Side-chain changes in a minibinder against a Neisseriaceae protein domain

The site on this target, a penicillin-binding C-terminal domain-containing protein from Neisseriaceae, mixes nonpolar side chains with charges of both signs. A helical minibinder has to cover the nonpolar surface and find partners for the charges, while paying for the water it strips from each polar group. All structures and outcomes described here are computed, and none has been checked by experiment.

Target sequence: MNREIVRKEDRRARLHKHFRGSLSQGKSKPQQINLRAGKHYPFFADCSRQCNNINLTLLRDGRTLIADTDPHASPMFGWYARQSGQYTLTLTMPNCIDRVCDYSIQVFEGSQKIL

Starting binder sequence: DDEDLEEAKEEFKKKMIKKLRYNYKKYKDKLEISSDPKEVLKEYPRDFYNDIVIPYIEFKEKLQ

Folding the sequences together gives this model.
């Protein structure tokens, strides 16, 4: 589904990075990701059935650049990178009914604004 | 299996909410920059039909 959304708007867009993992309720996981100046990056996260809310935040140098903290299981946002380099992508799992819940983050790279 | 059915319904609900949120963000952005909002909104019924209505009908048929 994420690829379908992205390619509807930019058919040349490619999967840039895919993160997978598990978290328990109330935990966060930072990830490092390299972005290139001049590219558009749609970000998608999803979690398992036992998770109904996750937050996704993009940071650089300790500052939040953009986030989707609405209470739902599938945050999404787009970022136009003005600077090349390393960014921090943090997923937070406020709710998880099981001992752990699985999550997935897909980041695409394209030449057009998608989100 | 009742648990399998409930799992399928929840997965379908999550997928539809995701499509609705994508469509909301898409049209919100287009409307903010448009000088002709009627023209922008002409596309929404097609997107809604393809993204929501058709998958819902197909999902209900699979349940039968």
């Amino acid at each position: 589904m994420n690829r379908e959304i992205v390619r509807k708007e930019d058919r040349r867009a490619r999967l840039h990075k895919h993160f997978r993992g598990s978290l328990s309720q109330g935990k966060s996981k930072p990830q490092q990701i390299n972005l290139r100046a001049g590219k558009h990056y749609p970000f998608f996260a999803d979690c398992s059935r036992q998770c109904n809310n996750i937050n996704l935040t993009l940071l650089r140098d300790g500052r939040t650049l953009i986030a989707d903290t609405d209470p739902h299981a599938s945050p999404m946002f787009g970022w136009y990178a003005r600077q090349s380099g390393q960014y921090t992508l943090t997923l937070t799992m406020p709710n998880c009914i099981d001992r752990v819940c699985d999550y997935s983050i897909q980041v695409f790279e394209g030449s057009q604004k998608i989100l | 299996d009742d648990e399998d059915l409930e799992e399928a319904k929840e997965e379908f609900k999550k997928k539809m909410i995701k499509k609705l949120r994508y469509n909301y963000k898409k049209y919100k952005d287009k409307l903010e920059i448009s000088s002709d909002p009627k023209e922008v909104l002409k596309e929404y019924p097609r997107d809604f039909y393809n993204d929501i209505v058709i998958p819902y009908i197909e999902f209900k048929e699979k349940l039968q």

The starting binder meets the target mainly through its first helix, while D47 and D51 on its second helix pair with target K8. Each candidate is made from, and compared with, the best design so far, called the parent. All changes are to the binder.

Candidate K18V is predicted to preserve affinity. The first-helix lysine forms a salt bridge with target D46 and a hydrogen bond with N2, and lies against M1, S74 and M76. Valine only grazes target N2, I5, S74 and M76. New bonds to the target backbone from binder K14 and R21 may offset the loss, although R21 also gives up its pairing with target D70. The parent is retained.

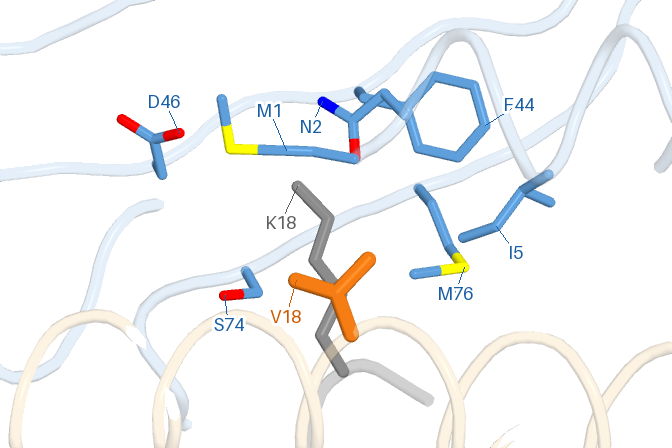
K18V with target M1, N2, I5, F44, D46, S74 and M76; in the close-ups the old side chain is gray, the new one orange and the target's residues blue. The close-ups each come from a single predicted structure, whose polar contacts are dashed; some don't hold up in repeat predictions, and the text doesn't count them.

The pair E7Q and K18Q is flagged as probably binding more loosely than the parent. In the parent, first-helix E7 rests against target R49 and K18 pairs with target D46. Glutamine neutralizes both positions, which could weaken attraction to the target, but the candidate has no reliable modelled placement and neither change can be singled out. Both are dropped.

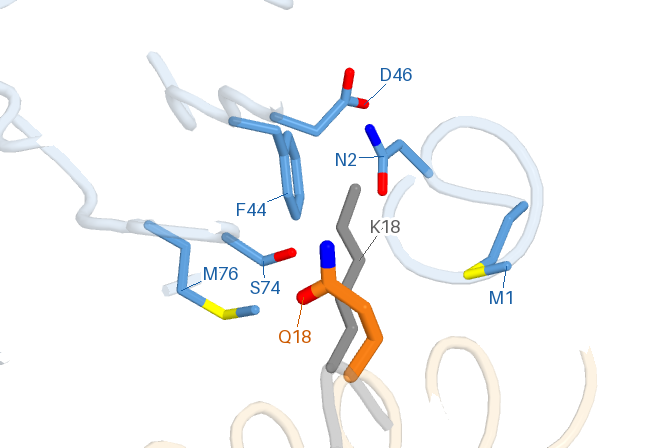
K18Q with target M1, N2, F44, D46, S74 and M76.

The predicted affinity conferred by E6L with K18V roughly equals that of the parent. First-helix E6 has no consistent target contact to lose, whereas valine again removes the amine that pairs with target D46. The binder's position is too uncertain to assign new contacts, and the parent stays.

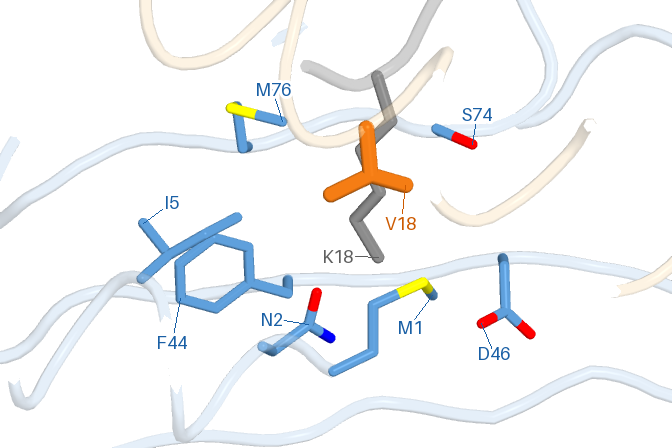
K18V, from the candidate that includes E6L, with target M1, N2, I5, F44, D46, S74 and M76.

With E6L and I33E, the binder is expected to grip the target about as well as before. Neither first-helix position touches the target consistently in the parent, and L6 remains out of contact. E33 forms a salt bridge with target R49, but the binder sits in a different pose, so this bridge is not simply an addition to the old interface. Neither change is kept.

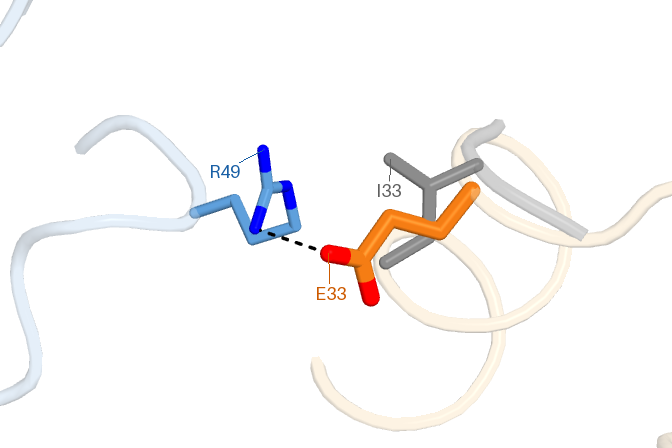
I33E with target R49, the old binder superposed on the new pose.

With R21K, the modelled hold on the target is essentially unchanged. This first-helix arginine pairs with target D68 and D70 and lies against H72. Lysine keeps the charge but lacks the broad guanidinium group, and the model is too uncertain to show whether it reaches the same partners. Arginine is retained.

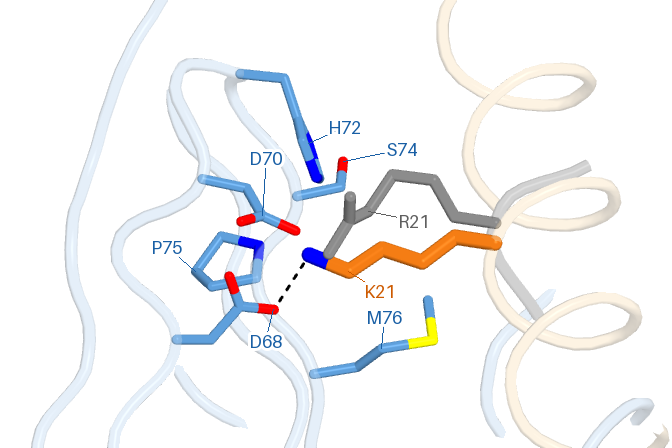
R21K with target D68, D70, H72, S74, P75 and M76.

The combination of K14H and R21L is predicted to be affinity-preserving. First-helix K14 only brushes target C47, S48, R49 and C51, whereas histidine touches M1 and hydrogen-bonds to D46. L21 gives up the salt bridges to target D68 and D70 for nonpolar contact with H72 and M76, and binder K18 and K19 lose some packing. Gains and losses may cancel, and the parent stands.

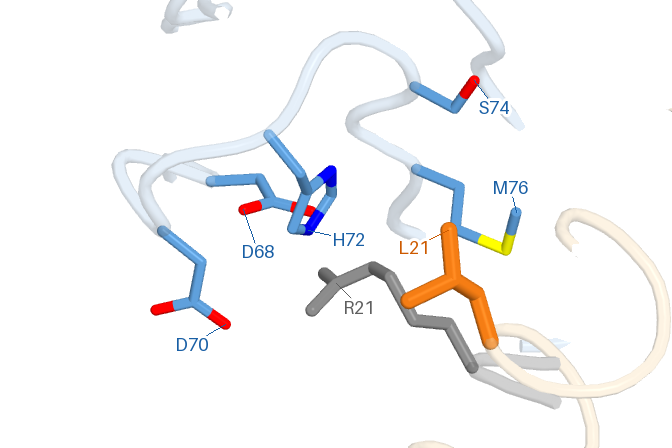
R21L with target D68, D70, H72, S74 and M76.

K26R is flagged as probably indistinguishable from the parent in affinity. Either side chain at this first-helix position forms a salt bridge with target E9 while sitting near the like charge of target K8, so the electrostatic balance appears unaltered. Binder R21 gains a hydrogen bond to the backbone of target S74, to no evident benefit. Lysine stays.

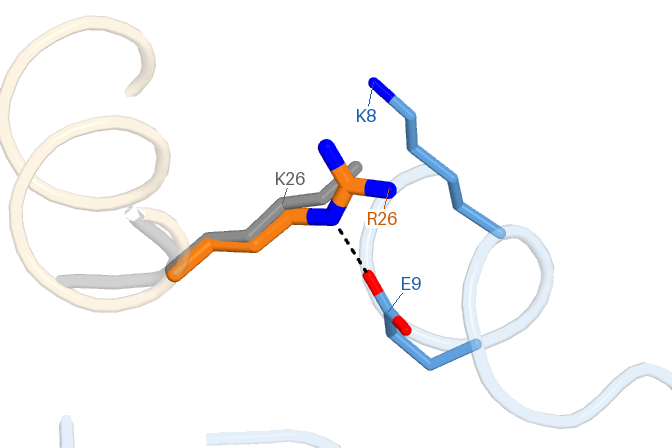
K26R with target K8 and E9.

The predicted affinity conferred by E6L with Y22I exceeds that of the parent. Y22, on the first helix, touches target I5 and L115 and hydrogen-bonds to E9. Isoleucine loses that bond but also reaches target F44 and I114, suggesting that a compact aliphatic group suits this nonpolar patch. L6 now lies against target R49, and binder K14 gains a salt bridge with target D46, although R21 loses its bridge to target D70. E6L gave no gain in its earlier pairings, but Y22I is not tested alone, so the credit belongs to the pair. Both are carried forward.

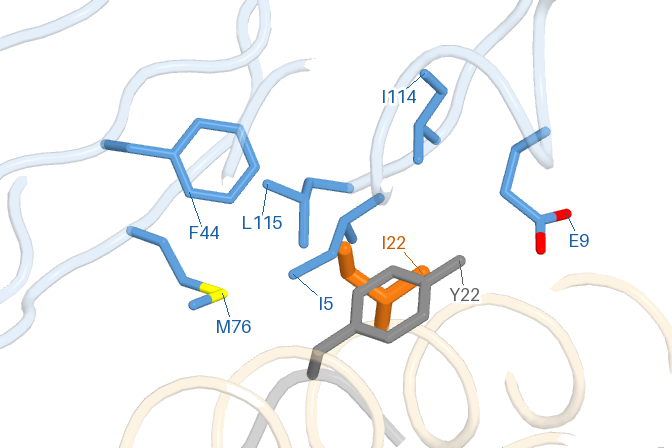
Y22I with target I5, E9, F44, M76, I114 and L115.

With K18V on this new parent, the binder is predicted to grip the target better. Valine surrenders the lysine's bonds to target D46 and N2 but now sits against N2, I5, F44 and M76. Binder E3 gains a salt bridge with target R49 and K14 bonds to the backbone of target C47, while contacts with target M1 fall away. The same change was neutral on the starting design. Plausibly, it now helps because I22, one helical turn away, shares the nonpolar patch and K14 already pairs with target D46. The change is kept.

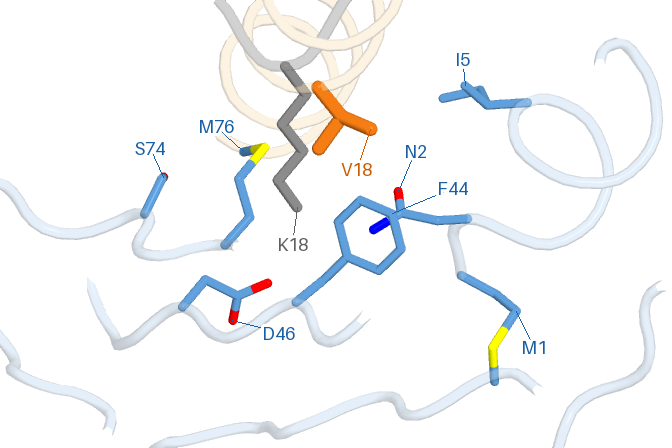
K18V, on the parent carrying L6 and I22, with target M1, N2, I5, F44, D46, S74 and M76.

With K25S, the computed hold on the target tightens. In this parent, the first-helix lysine touches target L115 but brings its positive charge close to target K113. Serine keeps the L115 contact, and binder I22 gains contact with that leucine too. Relief of charge repulsion is a likely explanation, perhaps helped by the smaller side chain. This candidate becomes the parent.

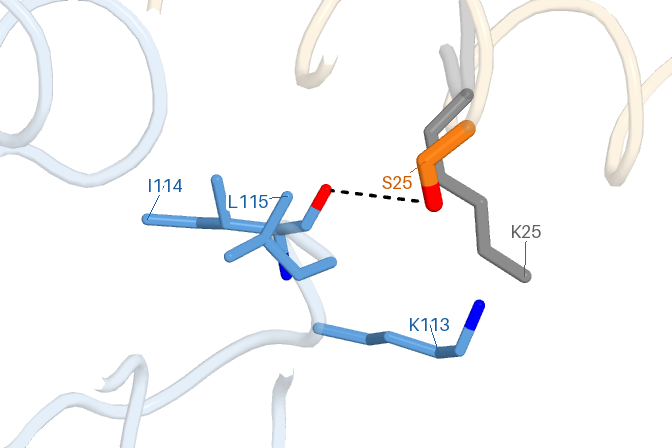
K25S with target K113, I114 and L115.

Candidate I22Q is predicted to lower affinity sharply. The isoleucine lies against target E9, F44 and L115, whereas the glutamine variant cannot be placed with confidence. A polar amide probably pays for desolvation here without replacing the nonpolar packing that isoleucine, and tyrosine before it, provided. Isoleucine is retained.

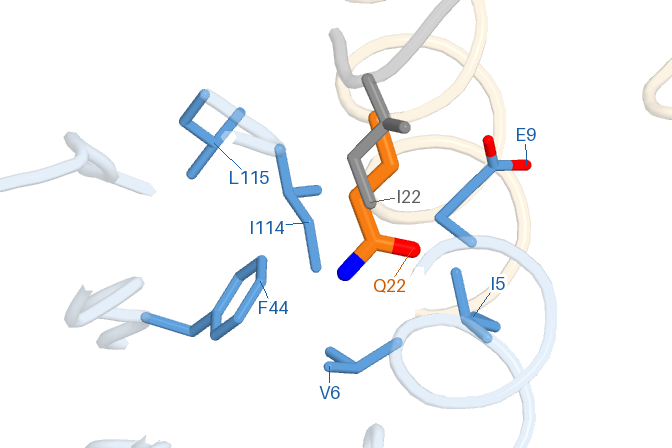
I22Q with target I5, V6, E9, F44, I114 and L115, the variant superposed on the earlier design's pose.

E7W is flagged as probably binding far more loosely than the parent. The glutamate makes only glancing contact with target R49, and the tryptophan variant yields no dependable complex, so the contacts do not explain a loss this large. Added bulk or the removal of negative charge near the arginine could contribute; the latter would also fit the earlier candidate containing E7Q. The change is discarded.

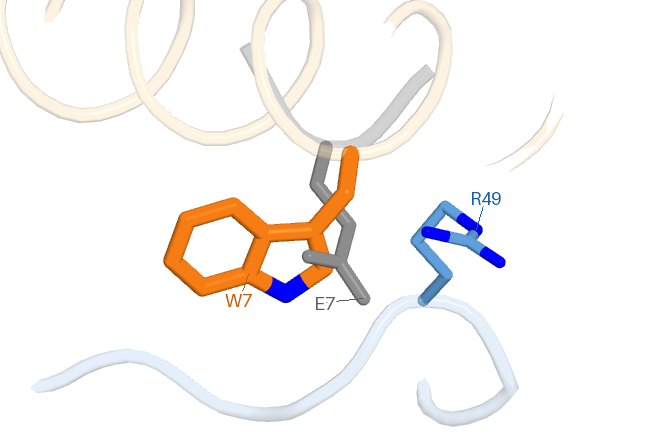
E7W with target R49, the variant superposed on the earlier design's pose.

The predicted affinity conferred by D51Y trails that of the parent by a wide margin. The aspartate, on the second helix, forms a salt bridge with target K8. Tyrosine is larger and uncharged, and no trustworthy arrangement emerges for it. The bridge may help to anchor the second helix, although a poor fit of the ring cannot be excluded. Aspartate stays.

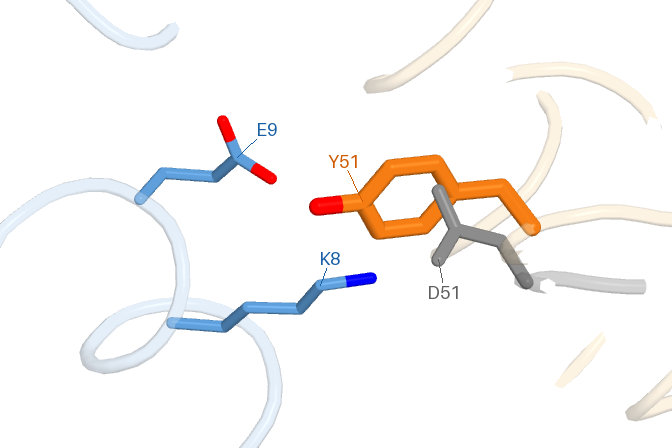
D51Y with target K8 and E9, the variant superposed on the earlier design's pose.

With E10D and N23L, both on the first helix, the binder is expected to grip the target better. The shorter acid at position 10 still lies against target R49, and position 23 makes no consistent target contact as either residue. Binder E7 gains a salt bridge with target R49. Against this, V18 loses contact with target M76, I22 loses target L115, and D51 approaches the like charge of target E9. The new bridge may help, as may leucine's greater helix propensity, but the contributions cannot be separated. Both changes are carried forward.

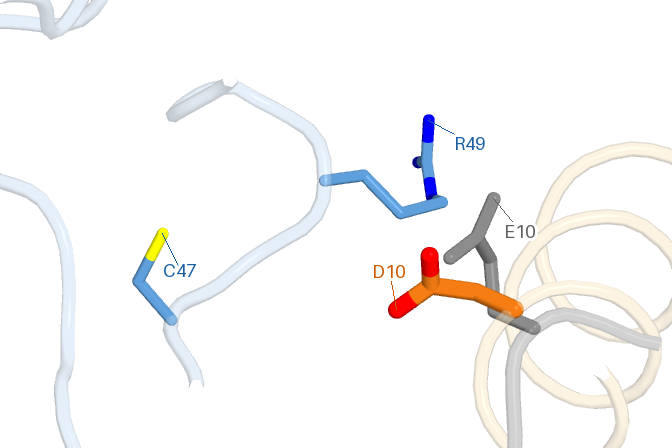
E10D with target C47 and R49.

With K19N, the modelled hold on the target loosens greatly. The first-helix lysine lies against target I5, whereas asparagine makes no lasting contact and the binder adopts a different pose. The lysine's long hydrocarbon stem may help to cover the nonpolar patch, and asparagine is also less suited to a helix. The parent is retained.

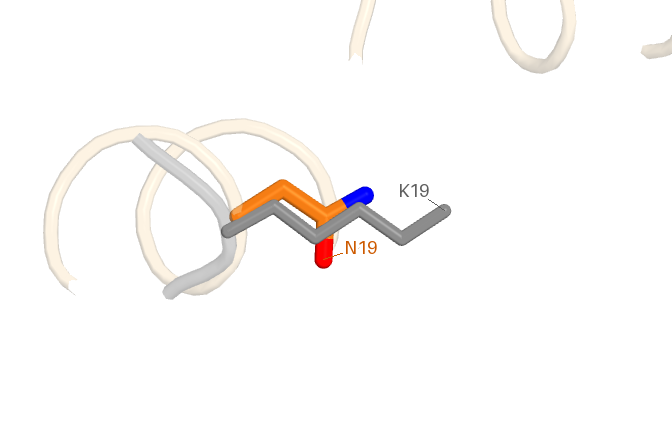
K19N, with the old binder superposed on the new pose and no target residue close enough to be drawn.

Candidate K14R is predicted to lower affinity. Both side chains lie against target D46 and form a salt bridge with it, but only lysine also hydrogen-bonds to the backbone of target C47. Its compact amine seems better able to serve both partners than the broad guanidinium group. Lysine is kept.

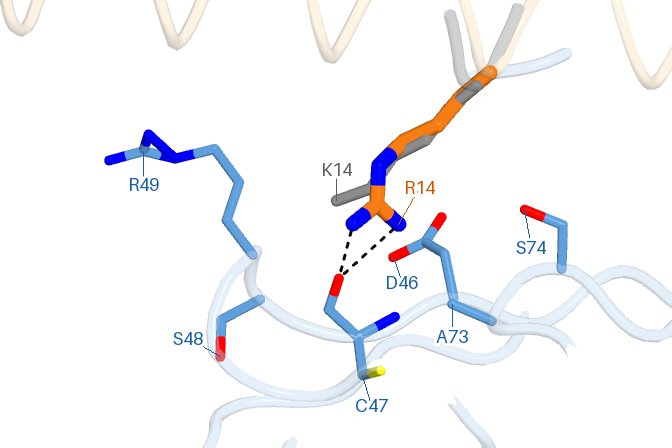
K14R with target D46, C47, S48, R49, A73 and S74.

The best design overall carries E6L, E10D, K18V, Y22I, N23L and K25S. It is predicted to bind far better than the starting design, and its interface is modelled with confidence.

Final binder sequence: DDEDLLEAKDEFKKKMIVKLRILYSKYKDKLEISSDPKEVLKEYPRDFYNDIVIPYIEFKEKLQ

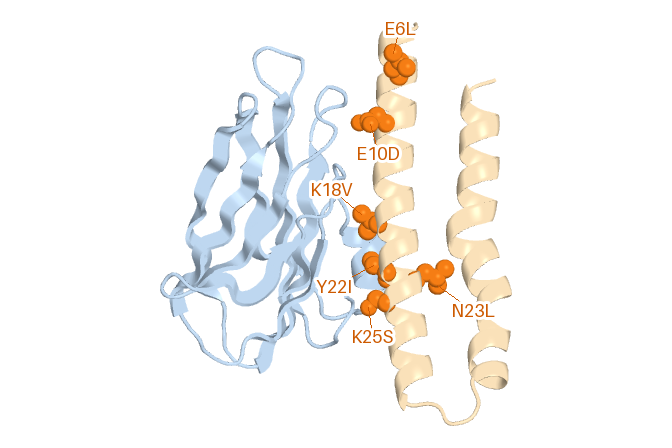
The final complex, with the target pale blue, the binder pale orange and the side chains that differ from the start shown as orange spheres.

For this target, the predictions favor a nonpolar center flanked by matched charges. Binder positions 18 and 22 suit compact aliphatic side chains, valine and isoleucine, which together cover target I5, F44 and I114, with the long side chain of K19 also resting on I5. Position 25 suits a small neutral residue; in the final model its serine touches target L115 and hydrogen-bonds to the backbone of I114.

Around this center, the models place binder E3, E7 and D10, together with L6, about target R49. They favor lysine at binder position 14, facing target D46 and the C47 backbone, and an acid at position 51, facing target K8. Binder R21, K26 and D29 pair with target D68, E9 and K113, respectively, although positions 21 and 26 tolerated substitution in the starting design and position 29 was not varied. The predictions argue against a polar amide at 22, a positive charge at 25, asparagine at 19, arginine at 14, and aromatic rings in place of the acids at 7 and 51.